# Designing a minibinder for O-acetyl-ADP-ribose deacetylase

The target is O-acetyl-ADP-ribose deacetylase.

Target sequence: MNPRIKLLRGDITKIAAGAIVNAANGSLLGGGGVDGAIHRAAGPGLLAECRTLGGCETGKAKLTKGYNLPAPYVIHAVGPVWRGGTGGEEALLAGAYRSALDLAAENGIRSVAFPNISTGVYGYPKDKAAAVAIRTVSNFLDGHPEMDKVIFVCFDEDNHRLYERRLGG

Starting binder: MKFEDLPLEQKIDFLNYAAAHIASKDKDEREALARKIREMSGLTKEEADEQIKYFREHPEEVEKYREELQ

Every structure here, and every gain, loss or tie in binding, is a computational estimate, not a measurement.

## N16G

N16 sits in the binder's first helix. The starting design cannot be placed reliably, so its contacts are unknown. Would N16G give a better binder?

Prediction: Yes, a far better one, which becomes the incumbent. G16 lies lightly against target G30, G31 and G32. Removing the side chain probably lets the helix approach this glycine-rich loop.

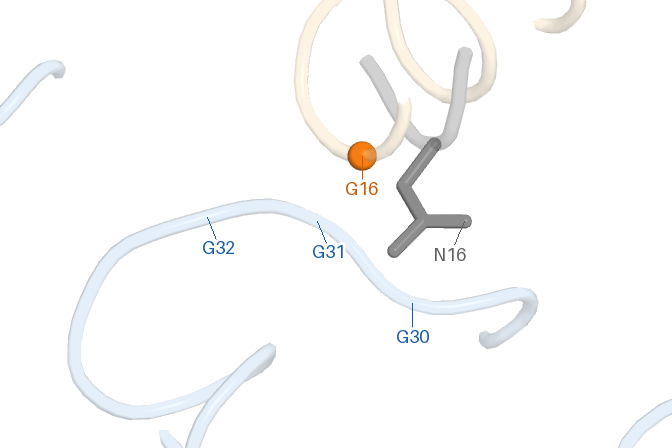
N16G beside target G30, G31 and G32; close-ups show old side chains in gray, new ones in orange and target residues in blue. Dashes in these pictures mark polar contacts in a single prediction; some don't hold up in repeat predictions, and the text doesn't count them.

## D13T and E63W

Binder D13 grazes target G32, G33 and R40, while E63, in helix 4, forms a salt bridge with target R51. Is the effect on affinity positive, negative or null?

Prediction: Strongly negative. T13 has no lasting contact, and W63 lies against target L47 and R51. Tryptophan's bulk or the two lost negative charges could be responsible.

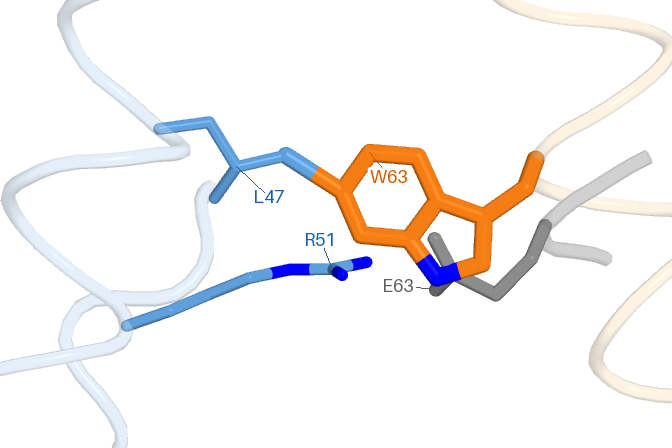
E63W with target L47 and R51.

## Y17L and R66Q

In helix 1, Y17 contacts target G32 and V121 and hydrogen-bonds to the G33 backbone. In helix 4, R66 skims target L29 and G30. Do these substitutions raise binding?

Prediction: They do, and both carry forward. The binder shifts, setting L17 against target V121 and Y122, while Q66 meets target L29 and hydrogen-bonds to its backbone. Binder A20 and A23 now reach target N25 and S27, though other contacts vanish. Leucine plausibly suits the hydrophobic patch, but either change could drive the gain.

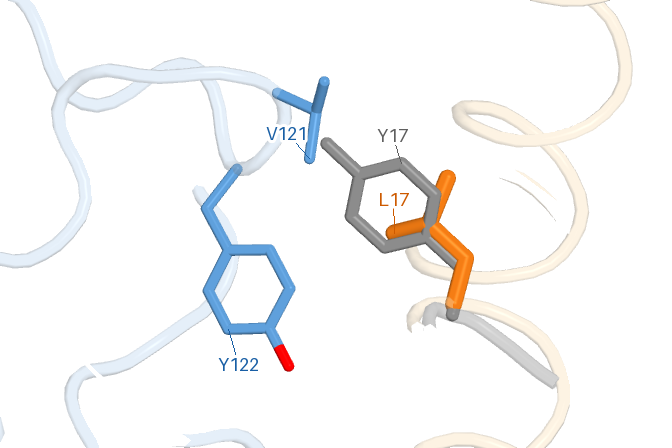
Y17L with target V121 and Y122, the old binder overlaid on the new pose.

## A19G and K45E

Binder A19 brushes target N25 and S27, while K45, in helix 3, has no stable contact. Is this candidate likely to gain or lose affinity?

Prediction: Likely to gain, making it the incumbent. Both positions keep their marginal roles, but binder I12, A23 and E63 pick up target G31, G26 and L29, respectively. Glycine may allow closer seating, although the charge reversal could also contribute.

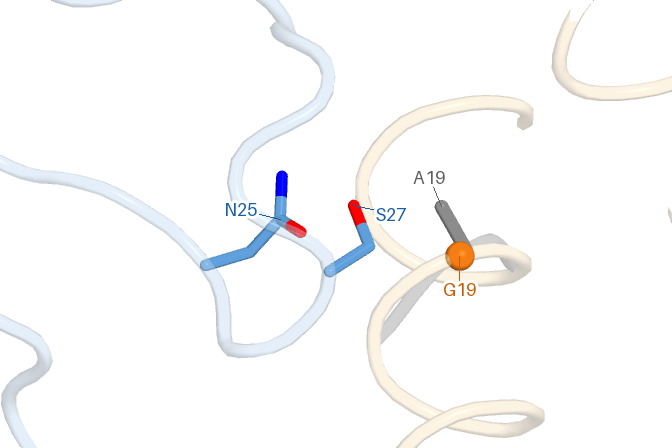
A19G near target N25 and S27.

## L17N and A32D

Binder L17 rests against target V121 and Y122, and A32, in helix 2, against target V81 and R83. Does this pair reduce affinity?

Prediction: Yes, sharply. No dependable binding arrangement emerges. Both substitutions put polar groups beside valines, where shedding water is probably costly.

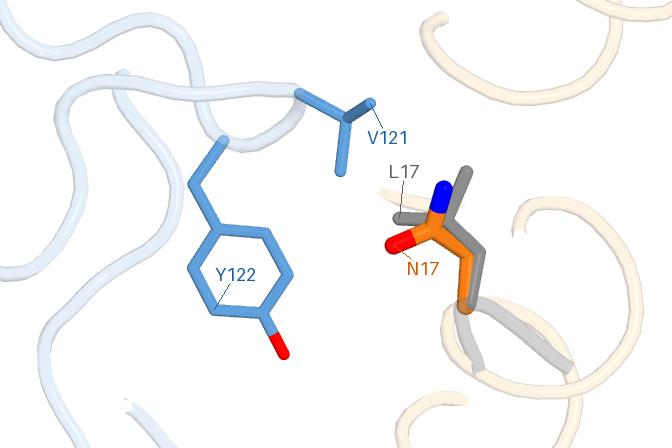
L17N in an overlay with target V121 and Y122.

## L17V and D28T

L17 contacts target V121 and Y122, while D28, in helix 2, only grazes target R83. Would this candidate bind more weakly than the incumbent, or more strongly?

Prediction: More weakly, most likely. T28 remains peripheral, V17 hardly reaches its partners, and binder residues 23, 63 and 66 lose interactions. Valine may be too short for this patch.

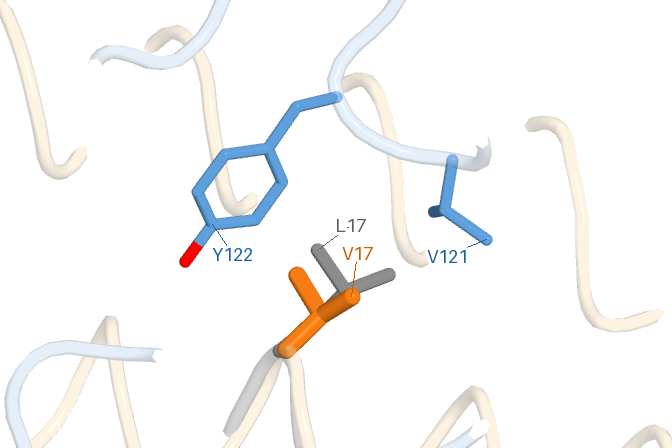
L17V with target V121 and Y122.

## D26L and E29K

D26, in a binder loop, brushes target R83. E29, in helix 2, hydrogen-bonds to target T58. Would this pair make a better binder?

Prediction: No, a much worse one, with no reliable placement. Lysine cannot accept a hydrogen bond as glutamate does, and removing two acidic residues near target R83 may also hurt.

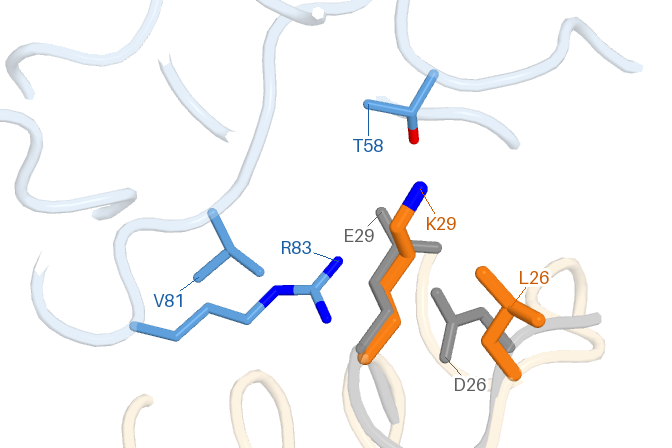
E29K and D26L in an overlay with target T58, V81 and R83.

## A20G and D28Q

In helix 1, A20 sits against target N25, while binder D28 skims target R83. Is the effect positive, negative or null?

Prediction: Essentially null, so the incumbent stays. G20 only brushes target N25, G26 and Y122, while Q28 lies along target R83 and hydrogen-bonds to it. A small loss and gain may cancel.

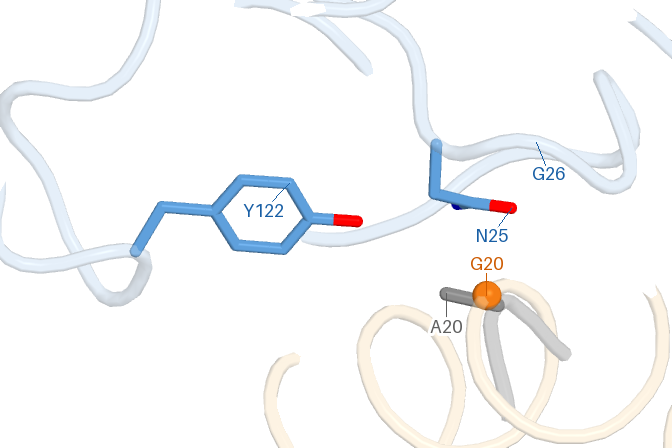
A20G with target N25, G26 and Y122.

## G16Q and Q66H

Binder G16 lightly touches target N25, G30 and G31. Q66 contacts target L29 and G30, hydrogen-bonding to the latter's backbone. Do these substitutions raise binding?

Prediction: They don't; they lower it. Q16 reaches target G31 and V121 and bonds to the G32 backbone, while H66 moves its hydrogen bond to target L29. However, binder A20 loses target N25, and A32 loses V81. A side chain at 16 may prop the binder away.

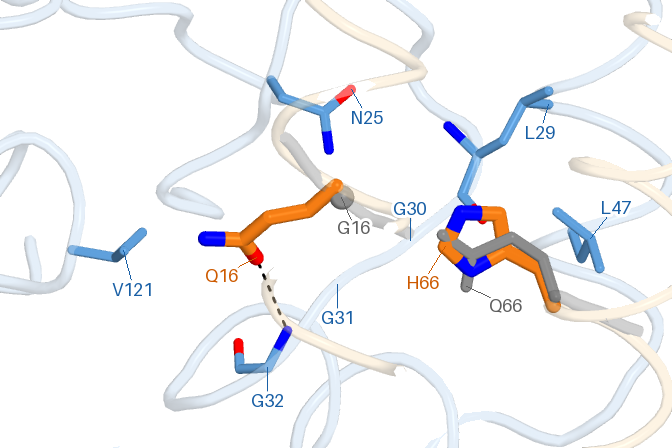
Q66H and G16Q with target L29, G30, G31, G32 and V121.

## D26Q and L33F

Binder D26 grazes target R83, and L33, in helix 2, rests against target V81 and Y122. Is affinity likely to rise or fall?

Prediction: Likely to fall steeply. Q26 makes no lasting contact, and F33 keeps leucine's partners. The ring may fit poorly, but the contacts don't explain so large a drop.

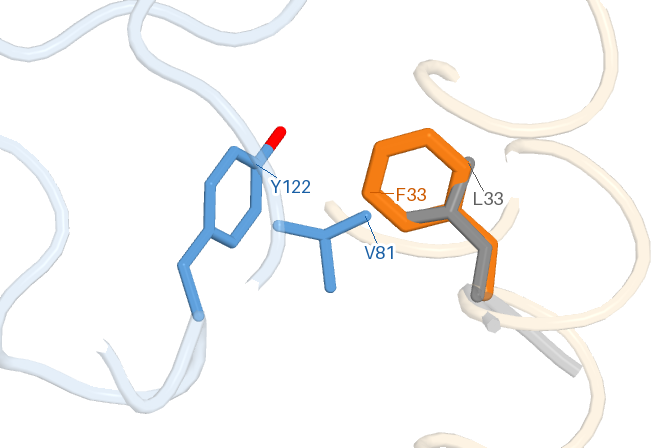
L33F with target V81 and Y122.

## D26M and E63S

Binder D26 sits at the edge of target R83, and E63 lies against target L29. Does this pair reduce affinity?

Prediction: No, it stays about the same, as other contacts come and go. M26 reaches target T58 and L92, and S63 hydrogen-bonds to target R51. Neither acidic side chain appears indispensable.

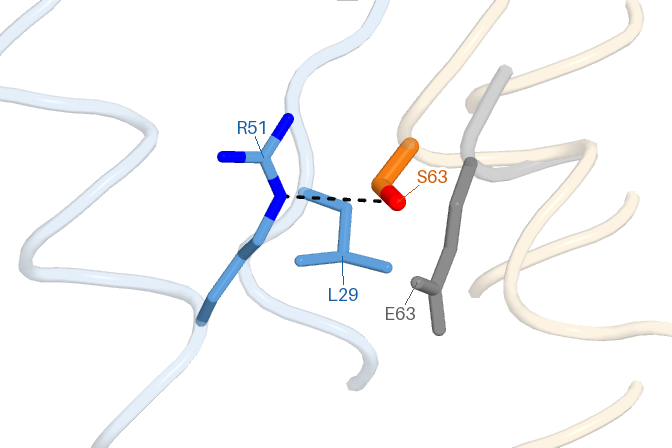
E63S with target L29 and R51.

## A20S and E29R

Binder A20 contacts target N25, and E29 hydrogen-bonds to target T58. Would this candidate bind more weakly or more strongly?

Prediction: Much more weakly. S20 hydrogen-bonds to target Y122 and the G26 backbone, while R29 forms a salt bridge with target E57 and touches T58 and L92. Yet binder A23, A32 and L33 lose contacts, suggesting that the new polar bonds come at the expense of close fit.

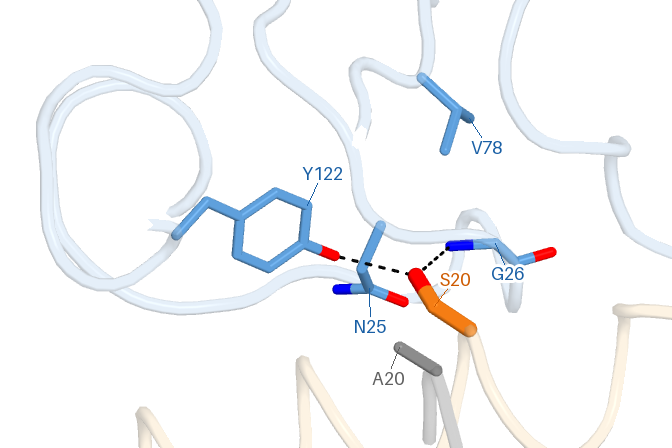
A20S with target N25, G26 and Y122.

## A32L

Binder A32 nestles against target V81 and R83. Would leucine give a better binder?

Prediction: No, a far worse one. L32 keeps target R83 but loses V81. This lone substitution suggests the site has room only for a small side chain.

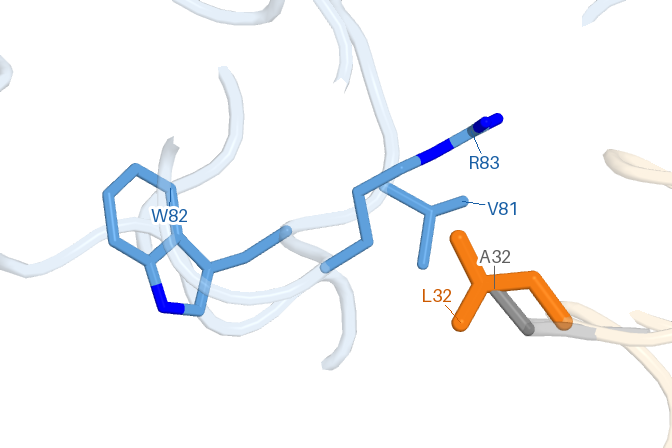
A32L with target V81, W82 and R83.

## A20N and A32Y

Binder A20 touches target N25, and A32 touches target V81 and R83. Is the effect positive, negative or null?

Prediction: Strongly negative. The binder moves, with N20 bonding to the target's L29 backbone and Y32 landing on target R51. Larger residues probably cannot fit where the alanines sat.

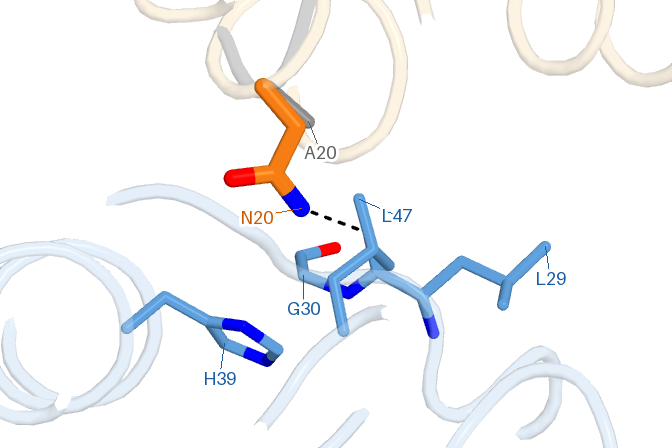
A20N with target L29, G30, H39 and L47, the old binder overlaid on the new pose.

## E29W and Q66Y

Binder E29 hydrogen-bonds to target T58, while Q66 lies along target L29 and G30. Do two aromatic rings raise binding?

Prediction: They don't; they lower it greatly, leaving the binder's position uncertain. Either ring may crowd the interface, and this is another poor result for a candidate lacking E29.

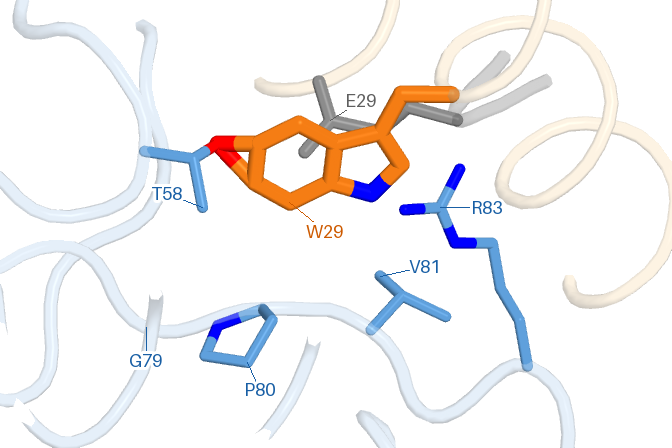
E29W with target T58, V81 and R83.

## D13Q

In helix 1, D13 touches target V121. Is glutamine likely to gain or lose affinity?

Prediction: Likely neither; affinity probably holds. Q13 keeps target V121 and adds G32, suggesting that the charge matters little here.

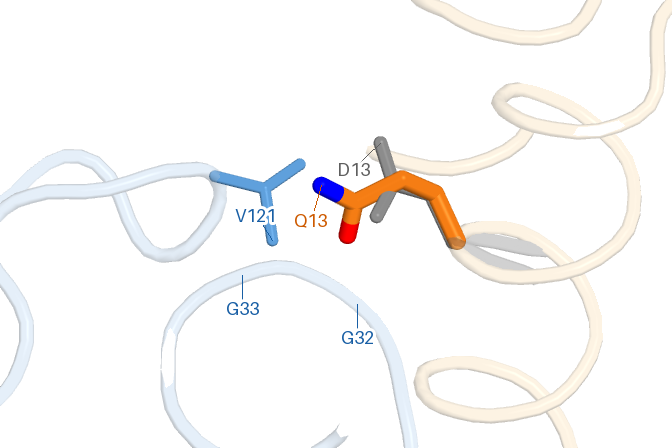
D13Q with target G32, G33 and V121.

## K36M

In helix 2, K36 lies against target V81. Does methionine reduce affinity?

Prediction: No, it leaves it roughly as is. The binder shifts, and M36 meets target G32 and V121. Binder E9 gains target R40 while L17 loses target Y122, among other exchanges that seem to balance.

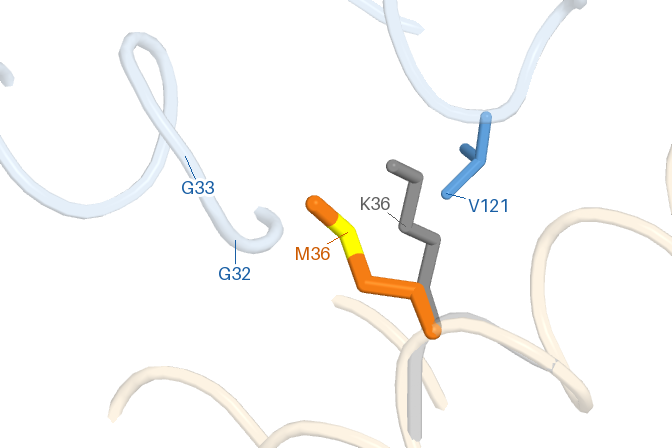
K36M with target G32, G33 and V121, the old binder overlaid on the new pose.

## L17Y and E31S

Binder L17 contacts target V121 and Y122, while E31, in helix 2, has no stable partner. Would this candidate bind more weakly or more strongly?

Prediction: Far more weakly. S31 stays uninvolved. Y17 touches target V121 and bonds to its backbone but loses Y122, and binder D13, A23 and A32 also lose contacts. Tyrosine is probably too bulky here.

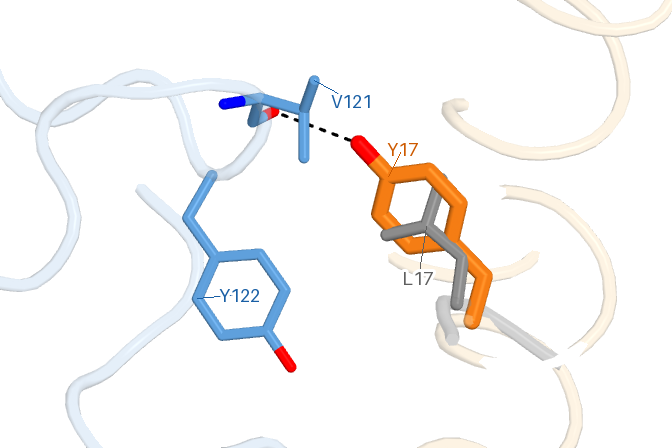
L17Y with target V121 and Y122.

## E63I and Q66M

Binder E63 touches target L29, and Q66 contacts target L29 and G30, with a hydrogen bond to the G30 backbone. Would this pair make a better binder?

Prediction: Yes, and it becomes the incumbent. I63 spans target L29 and R51, M66 rests on target G30, and the backbone of binder G16 hydrogen-bonds to target N25. Nonpolar side chains plausibly suit the surface around L29, though their separate contributions are unknown.

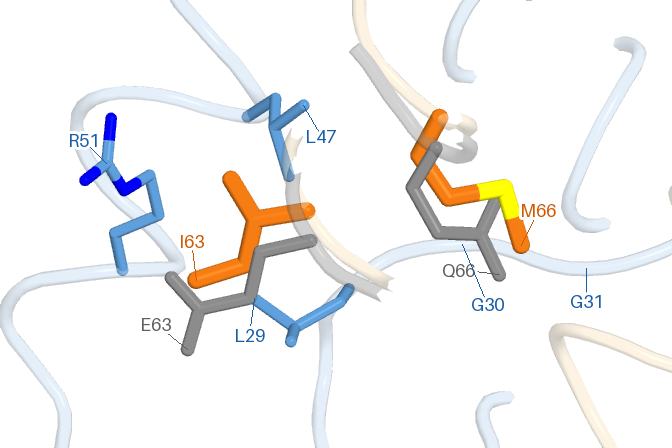
Q66M and E63I with target L29, G30, G31, L47 and R51.

## What this target wants

The best design carries N16G, Y17L, A19G, K45E, E63I and R66M. It has a confidently modelled interface and is predicted to bind far better than the start.

Final binder: MKFEDLPLEQKIDFLGLAGAHIASKDKDEREALARKIREMSGLTEEEADEQIKYFREHPEEVIKYMEELQ

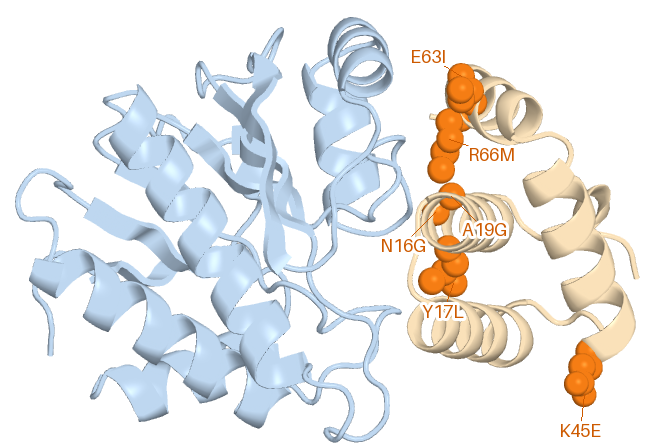
The final complex, with the target pale blue, the binder pale orange and side chains that differ from the start as orange spheres.

In helix 1, the predictions favor small residues facing the target's loop from N25 to G32: glycine at 16 and 19, and alanine or possibly glycine at 20. Binder I12 and A23 flank these, touching target G31 and G26/S27, respectively. Position 17, beside target Y122, does best with leucine.

In helix 2, they favor keeping A32 small against target V81 and R83, L33 against target V81 and Y122, and E29 bonded to target T58. Positions 13 and 36 tolerate some change.

In helix 4, they favor I63 and M66 together against target L29, G30 and R51. Binder E67 supplies a salt bridge to R51, and the terminal Q70 touches target H39.

The predictions argue against bulk at 32 and, less certainly because those substitutions came in pairs, against larger residues at 16 and 20, a polar, shorter or aromatic residue at 17, and a basic or aromatic one at 29. Extra hydrogen bonds do not appear to make up for a disturbed fit.